# Reading an antibody interface, one change at a time

The target is a winged helix-turn-helix transcriptional regulator from an Acidimicrobiaceae bacterium.

Target sequence: MSISTEPDISLVFADPLRREILDLLADEQLCTCHLVELTGAKQPTISHHLKVLKQFGIVESEAVGRNTYYRIVSSSLIDYANSLISLAKKASYSQKERLGCQ

Starting antibody Fv, with each chain numbered sequentially: VH: QVQLVQSGGEVKKPGASVKVSCKASGYTSTRYIISWVRQAPGQGLEWMGWIYLSRGHANYEQKFQGRVTMTTDTSTGTAYMELRSLTSDDTAVYYCARRPPGEGPPGAILLMGVWGQGTTVTVSS VL: DIQLTQSPDSLAVSLGERATINCKSSQSLYSEANKKNRLAWYQQKPGQPPKLLIYWASTRASGVPDRFSGSGSGTDFTLTISSLQAEDVAVYYCQQSYGLTLTFGGGTKVDIK

Co-folded model of the target and the binder:
Amino acid sequence: MSISTEPDISLVFADPLRREILDLLADEQLCTCHLVELTGAKQPTISHHLKVLKQFGIVESEAVGRNTYYRIVSSSLIDYANSLISLAKKASYSQKERLGCQ
Amino acid sequence: QVQLVQSGGEVKKPGASVKVSCKASGYTSTRYIISWVRQAPGQGLEWMGWIYLSRGHANYEQKFQGRVTMTTDTSTGTAYMELRSLTSDDTAVYYCARRPPGEGPPGAILLMGVWGQGTTVTVSS
Amino acid sequence: DIQLTQSPDSLAVSLGERATINCKSSQSLYSEANKKNRLAWYQQKPGQPPKLLIYWASTRASGVPDRFSGSGSGTDFTLTISSLQAEDVAVYYCQQSYGLTLTFGGGTKVDIK
């Protein structure tokens, strides 16, 4: 049995620091050094989380001068949010439906 | 709409400390920055530093290094600024401020779109 | 540290006339990453906290009247009130946030002539 190599985007949001990085990147594009300064977390930890976010397609990077800046890929977040909205709407419409039992 | 509500004014003697609180209403997240800004009577605005509420990590303006401590209580969404070793030069209105909430434009992480009402601290002998 | 110098320190302008306030930075505030100048303008009336008017040098904050405009790039910035109203009597401050530290200009007091 093979395990899917597709990223499970929901796991990205389980890590508290990774969520904080996303919130900070939602405000503006930042480099690793900015994220270290803002959060107080160690640079290798920030770099790891940025790598995970890139692997899931949630952030991109761009070289600007001597620095690498990260930005959120908003369509990735919107697509995930819409999938959750669809799930909620389905539950709301079928709230009183029950399969028979026994 | 987000409001920042600060603690009441205080009168202090030289050498004392003051601790001002700033609490956000209408928000559940603590993943944002609060800046502290003061204004002496008849003077301009002076930035003191910021704190990232979620992690309690602060950055202080050089002038205040060693005299200021900024802290958070994430369970209540409250930021605190404590200024020690007060002198008459510390008589001022102290403001907290944060970026506008919601879909505000990116590039605004330290933007001060929402301000507290101000806390007057008077230092007199 | 980035220093901001505002000029003039004060000015008096007739109602309906143009008011112009300058802010000069000791170094460029242009961010290549955002392609924006990281300069904001605030209005402060007596007894009130400051109010954000302009950010990124030229973008009006929500609810700010069209008569307020910002311009400039790099080190030289201007706030213009195209037709001064009575309620615009205030002190105006520029503020930079190029890095993760903030600096305010010294302020410009605007009065009616």

Every structure and binding effect here is computed rather than measured.

## 1. Heavy R55G

Is heavy R55G a favourable change? No, it is predicted to be strongly unfavourable. In the parent, this CDR-H2 arginine lies against target Leu17, Glu20 and Thr39, forming a salt bridge with Glu20 and a hydrogen bond to the Thr39 backbone. Glycine has no side chain to do that work, and the design finds no reliable pose. Arginine stays.

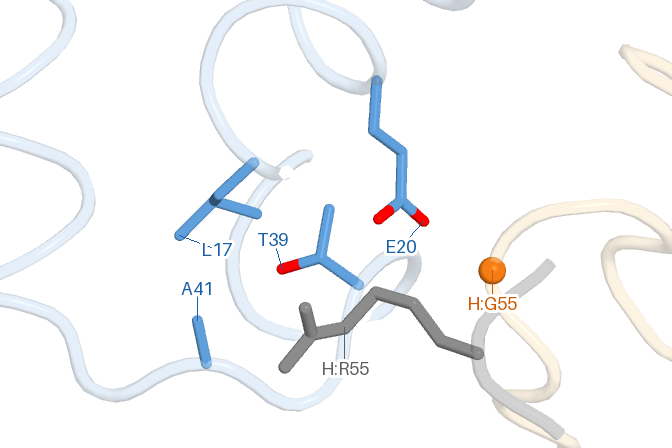
Heavy R55G, with the old side chain in gray, the new residue in orange, and target Leu17, Glu20, Thr39 and Ala41 in blue. Only one of the repeated predictions is pictured each time, with dashes for its possible hydrogen bonds; the description keeps to bonds found in a majority of the models.

## 2. Heavy S54Y

Does heavy S54Y damage binding? It does; predicted binding suffers badly. The small CDR-H2 serine hydrogen-bonds to target Glu20, but with tyrosine the complex cannot be modelled with confidence. Both carry a hydroxyl, yet the ring probably holds it too far out and crowds the site. We keep serine.

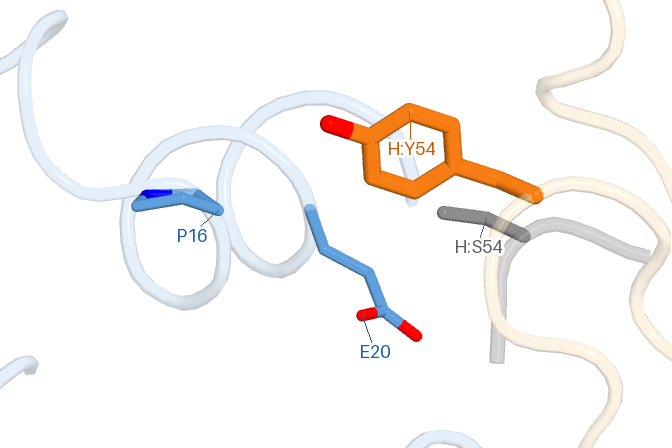
Heavy S54Y beside target Pro16 and Glu20.

## 3. Heavy R55Y

Does heavy R55Y leave binding better or worse than the parent's? Far worse, by prediction, so it is dropped. Arginine's hold on target Leu17, Glu20 and Thr39 gives way to an uncertain pose. Bulk alone seems insufficient here, perhaps because a rigid ring cannot follow arginine's flexible path.

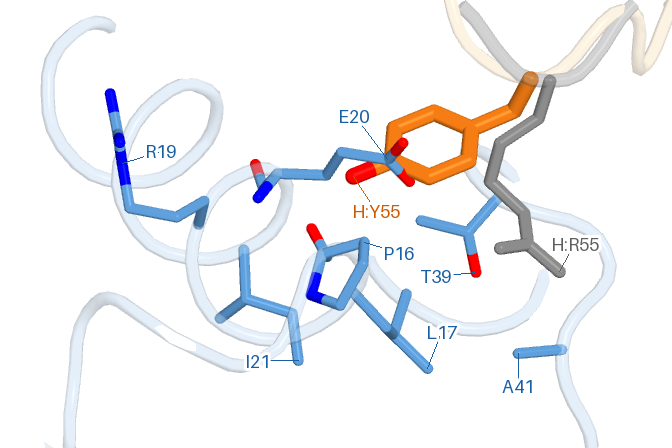
Heavy R55Y laid onto the parent's pose, with target residues including Leu17, Glu20 and Thr39.

## 4. Heavy H57L

Is the antibody improved by heavy H57L? It appears not; predicted binding worsens sharply. Heavy His57, in CDR-H2, hydrogen-bonds to the backbone of target Glu37 and rests on Thr39 and Gly40. Leucine's side chain cannot make that bond, which may explain why no convincing pose emerges. Histidine remains.

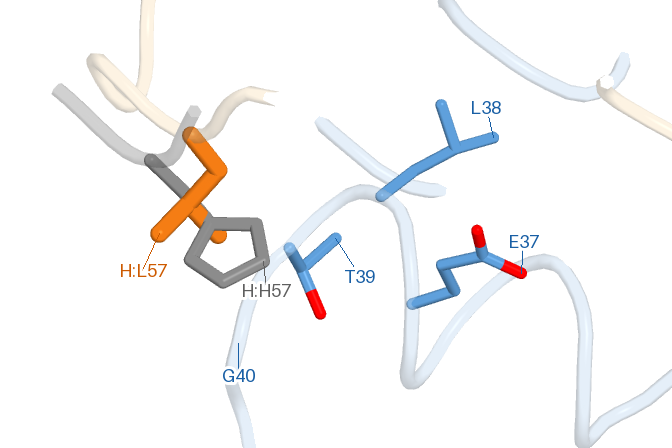
Heavy H57L near target Glu37, Leu38, Thr39 and Gly40.

## 5. Heavy R55L

Would you call heavy R55L favourable? It is predicted to be neutral. Leucine still leans on target Glu20 and Thr39, though the salt bridge, backbone hydrogen bond and Leu17 contact go. Target Glu20 gains a salt bridge from heavy Arg31 and a hydrogen bond from heavy Tyr52, while heavy Tyr52 and Arg99 lose their packing against target Thr39 and Asp27, respectively.

Set beside glycine and tyrosine, this suggests that an aliphatic stretch of suitable shape matters more than charge, at least when neighbours can satisfy Glu20. The parent is unchanged.

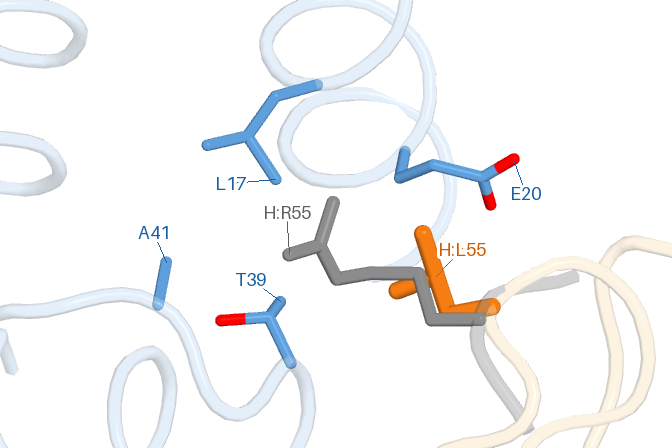
Heavy R55L with target Leu17, Glu20, Thr39 and Ala41.

## 6. Heavy A108K

Does heavy A108K harm binding? It doesn't; modelled binding is stable. This CDR-H3 alanine only grazes target Asp27 and Glu28, and lysine does the same. A positive charge near acidic residues does not guarantee a salt bridge, and alanine stays.

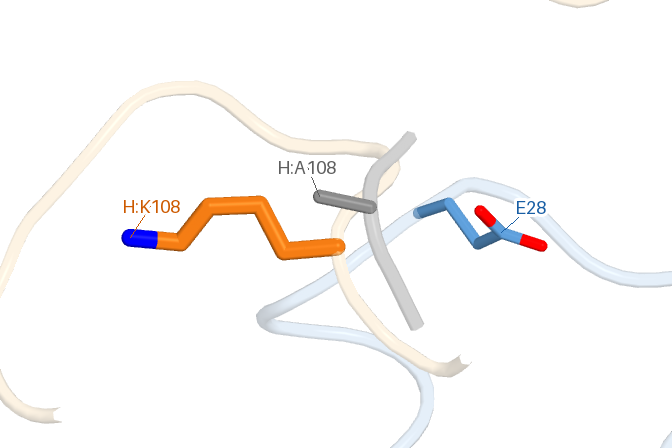
Heavy A108K beside target Glu28.

## 7. Heavy H57W

Is binding better or worse with heavy H57W? It is predicted to be much worse, with no dependable pose. Tryptophan can donate a hydrogen bond, but its larger ring system probably cannot reach the target Glu37 backbone while fitting against Thr39 and Gly40 as histidine does. We discard it.

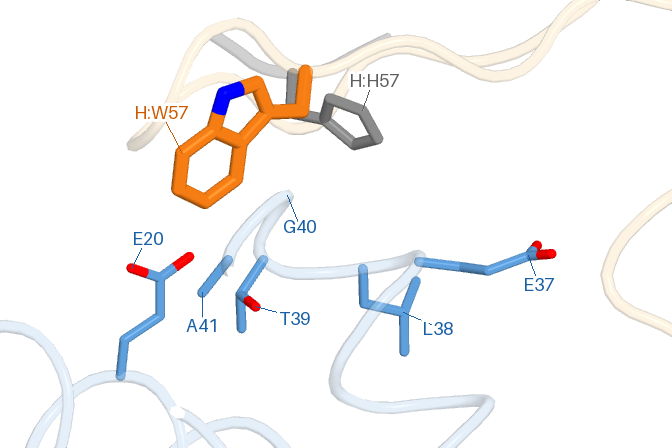
Heavy H57W among target residues including Glu37, Thr39 and Gly40.

## 8. Heavy N59S

Does heavy N59S improve the antibody? It appears not; predicted binding is about the same. The CDR-H2 asparagine hydrogen-bonds to target Glu37, whereas the shorter serine makes no lasting contact. That bond seems to be worth little, possibly because water can replace it. The parent stands.

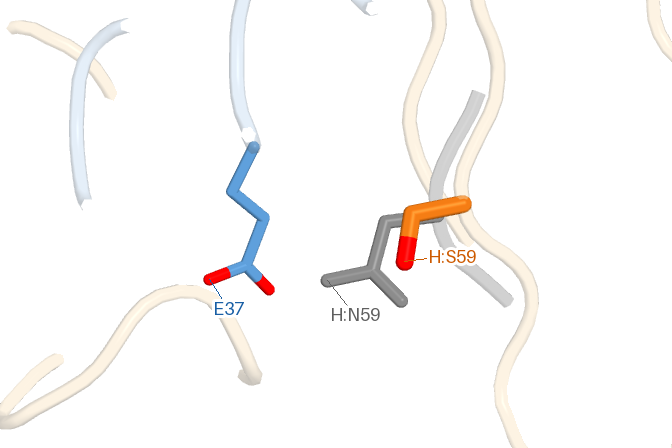
Heavy N59S next to target Glu37.

## 9. Heavy N59L

Could you say whether heavy N59L is favourable? It is computed to be neither favourable nor harmful. Leucine merely brushes target Glu37 in place of the hydrogen bond, and heavy Arg55 loses its packing against target Thr39. Position 59 thus tolerates both polar and nonpolar replacements, although neither is carried forward.

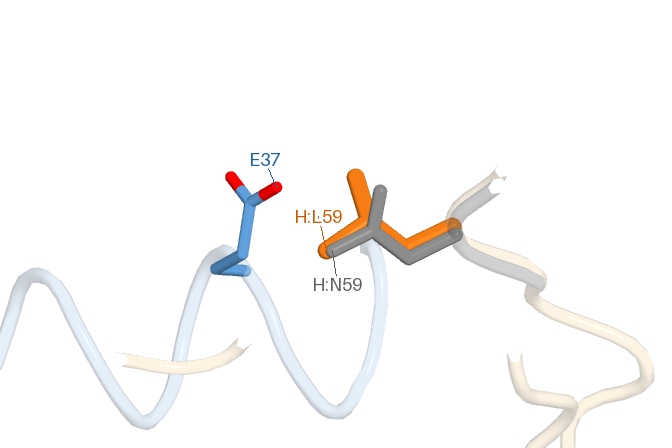
Heavy N59L next to target Glu37.

## 10. Heavy W50S

Does heavy W50S damage binding? It does; predicted binding suffers. The CDR-H2 tryptophan covers target Leu38, while serine has no stable contact, and heavy Ile109 also leaves that leucine. Heavy Asn59 gains a hydrogen bond to the target Glu37 backbone, but this apparently cannot repay the lost hydrophobic burial. Tryptophan is retained.

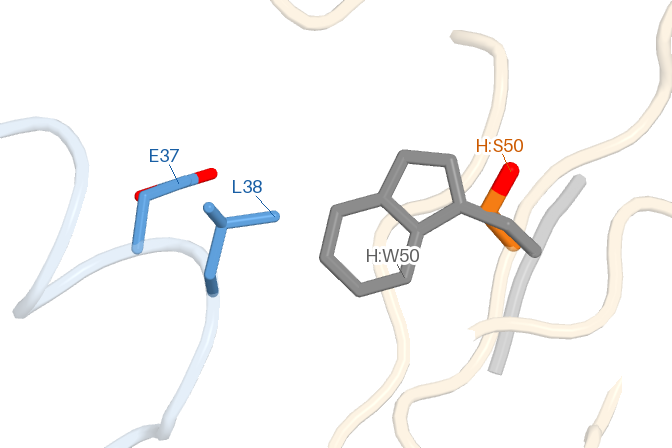
Heavy W50S with target Glu37 and Leu38.

## 11. Heavy R31Q

Does heavy R31Q leave binding better or worse? Better, the prediction says. The CDR-H1 arginine touches target Arg19, Glu20 and Asp23 and forms a salt bridge with Asp23, but it also brings its positive charge close to that of Arg19. Neutral glutamine simply rests against Asp23, so relief of repulsion may outweigh the lost bridge.

Elsewhere, heavy Trp50 meets target Glu37, heavy Pro106 meets target Asp27, and the light Ala33 backbone hydrogen-bonds to target Gln29, though heavy Ile109 leaves target Leu38. This design becomes the parent.

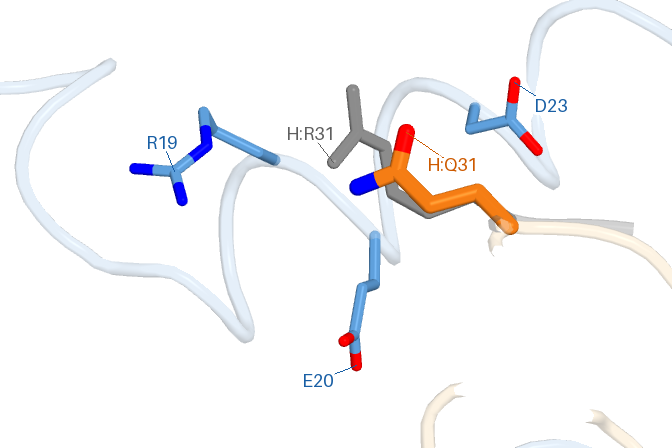
Heavy R31Q with target Arg19, Glu20 and Asp23.

## 12. Heavy I109E

Is this parent improved by heavy I109E? It appears not; computed binding is far worse. The CDR-H3 isoleucine nestles against target Leu24, Asp27 and Glu28, and its backbone hydrogen-bonds to Glu28. Glutamate would put a negative charge beside a leucine and acidic side chains, a likely reason that no trustworthy pose is found. Isoleucine stays.

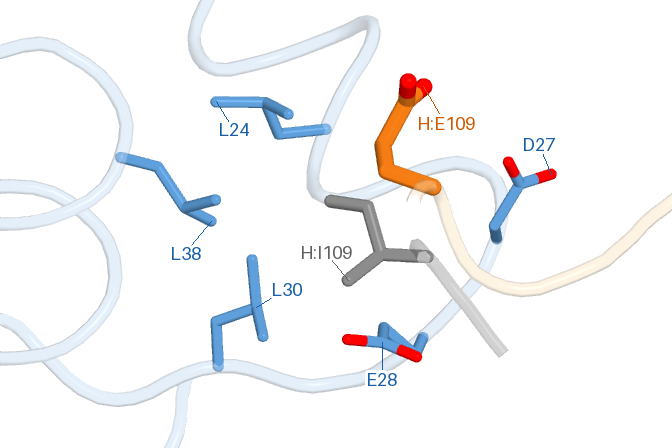
Heavy I109E among target Leu24, Asp27, Glu28, Leu30 and Leu38.

## 13. Heavy A108L

Is heavy A108L a favourable change? No, it is predicted to be unfavourable. Like alanine, leucine hardly reaches target Glu28. Heavy Ile109 gains contact with target Leu30, but the heavy Trp50, heavy Pro106 and light Ala33 contacts that arrived with R31Q disappear. The loop may shift, although lysine was tolerated in the earlier parent, so size alone is no explanation. We keep alanine.

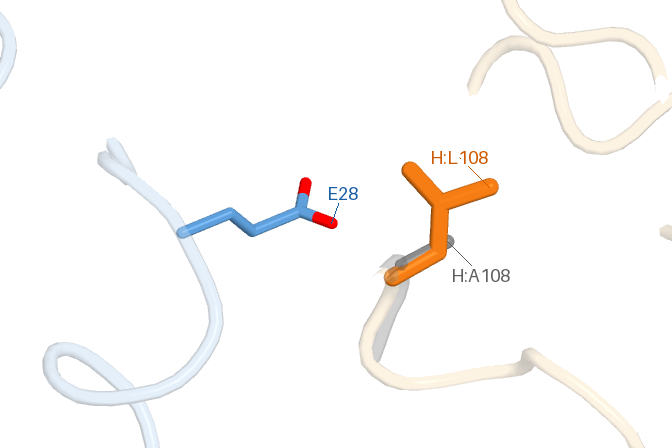
Heavy A108L beside target Glu28.

## 14. Heavy H57Y

Does heavy H57Y hurt binding? It does; the predicted loss is large, and the pose becomes uncertain. Leucine, tryptophan and tyrosine have now all failed to replace histidine. Its compact polar ring seems particularly suited to bonding with the target Glu37 backbone while lying against Thr39 and Gly40, and it remains in place.

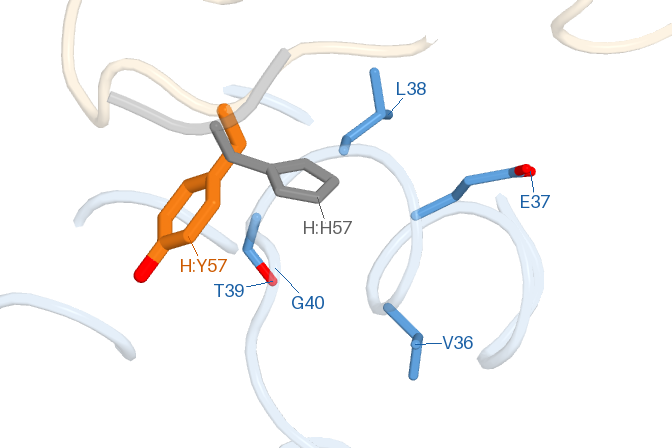
Heavy H57Y near target Val36 through Gly40.

## 15. Heavy I33F

Is binding better or worse after heavy I33F? It is expected to be better. The CDR-H1 isoleucine only skims target Leu38, whereas phenylalanine presses against both Leu24 and Leu38, plausibly filling a hydrophobic gap.

Heavy Ile109 adds contacts with target Leu30 and Leu38, and heavy Tyr52 hydrogen-bonds to target Glu20. In exchange, heavy Arg55 loses its salt bridge to Glu20, and heavy Trp50 and Arg99 lose packing against target Glu37 and Asp27, respectively. I33F joins R31Q in the parent.

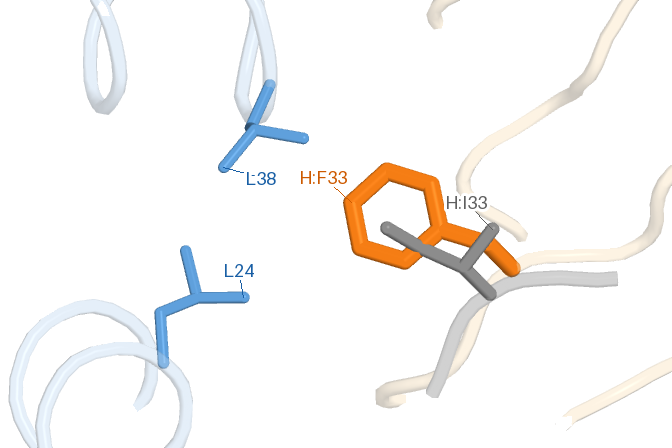
Heavy I33F with target Leu24 and Leu38.

## 16. Light L100F

Is the antibody improved by light L100F? It appears so; predicted binding strengthens. The CDR-L3 leucine contacts target His34, Glu37 and Leu38. Phenylalanine keeps His34 and Leu38 but trades Glu37 for Leu30, while heavy Ile109 gives up its contact with Leu38. The ring probably benefits from these more hydrophobic surroundings, and the change is carried forward.

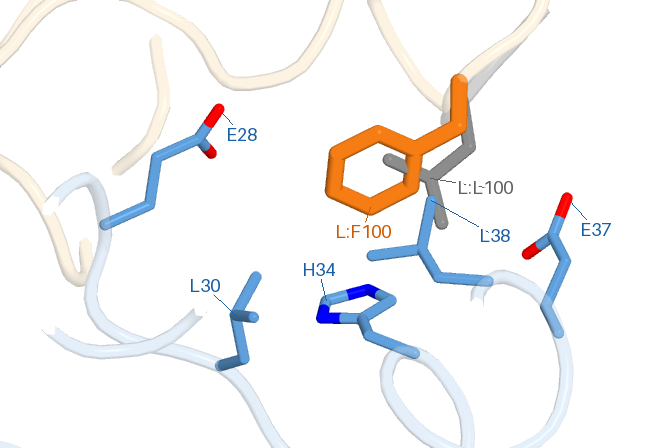
Light L100F among target Glu28, Leu30, His34, Glu37 and Leu38.

## 17. Heavy E103D

Would you expect heavy E103D to be favourable? It is neutral in the prediction. Neither glutamate nor aspartate at this CDR-H3 position engages the target consistently, so shortening the side chain while keeping its charge has little to disturb. The parent stands.

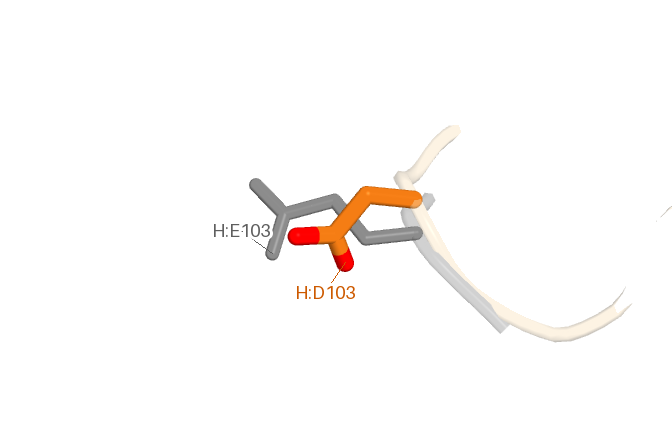
Heavy E103D, with no target residue close enough to be drawn.

## 18. Heavy Y52K

Does heavy Y52K damage binding? It does; modelled binding weakens. The CDR-H2 tyrosine hydrogen-bonds to target Glu20 and lies against Glu20 and Thr39. Lysine touches only Glu20, forming a salt bridge. Heavy Arg55 also regains its bridge to Glu20, and light Phe100 reaches target Glu28.

However, heavy Ser54 loses its hydrogen bond to Glu20, and heavy Arg55 its packing against target Thr39 and Ala41. Extra charge pairing seems a poor substitute for that fit, so tyrosine stays.

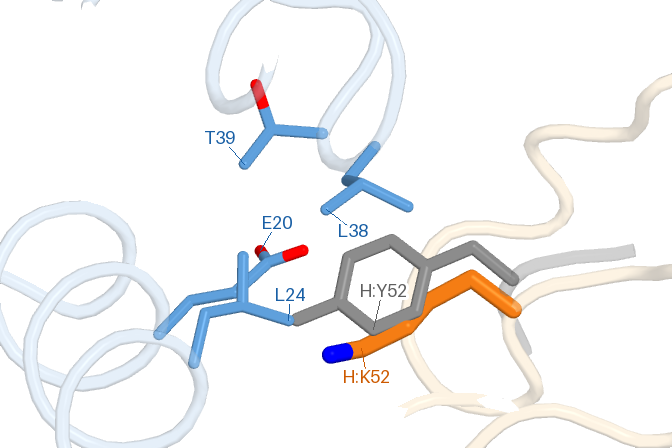
Heavy Y52K with target Glu20, Leu24, Leu38 and Thr39.

## What does this target want from a binder?

The best design combines heavy R31Q, heavy I33F and light L100F. It is predicted to bind far better than the starting antibody, with moderate confidence in the modelled interface.

Its sequence is: VH: QVQLVQSGGEVKKPGASVKVSCKASGYTSTQYFISWVRQAPGQGLEWMGWIYLSRGHANYEQKFQGRVTMTTDTSTGTAYMELRSLTSDDTAVYYCARRPPGEGPPGAILLMGVWGQGTTVTVSS VL: DIQLTQSPDSLAVSLGERATINCKSSQSLYSEANKKNRLAWYQQKPGQPPKLLIYWASTRASGVPDRFSGSGSGTDFTLTISSLQAEDVAVYYCQQSYGFTLTFGGGTKVDIK

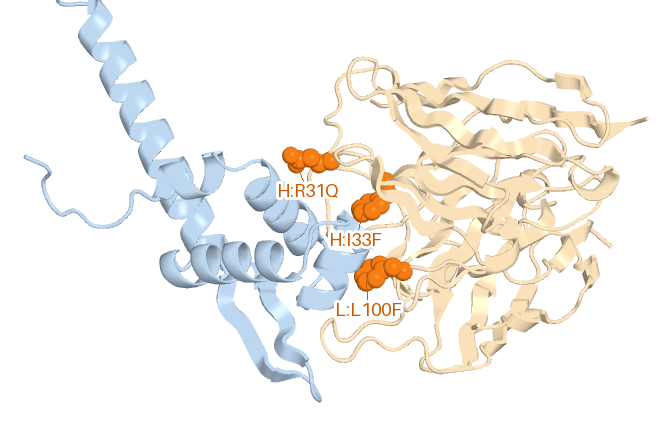
The final complex, with the target in pale blue, the antibody in pale orange and the side chains that differ from the start as orange spheres.

The predictions favour hydrophobic cover over target Leu24, Leu30 and Leu38, supplied by aromatic rings at heavy 33, heavy 50 and light 100, together with heavy Ile109. They disfavour shrinking heavy Trp50 to serine or putting an acid at heavy 109.

Around that patch, they favour well-fitted polar groups: heavy Tyr52 and the small Ser54 for target Glu20, and heavy His57 for the target Glu37 backbone. Heavy 55 accepts arginine or leucine, but neither glycine nor tyrosine. Every large aromatic replacement tried at heavy 54, 55 or 57 carries a steep predicted cost.

Heavy Arg99 and light Arg38 keep salt bridges with target Asp27 and Glu28, respectively, though no change tests their worth. The changes tried at heavy 59, 103 and 108 bring no gain, and leucine at 108 does harm. Finally, although this surface is rich in acids, the predictions favour neutral glutamine at heavy 31, near target Arg19, and tyrosine over lysine at heavy 52: a close fit appears to count for more than added positive charge.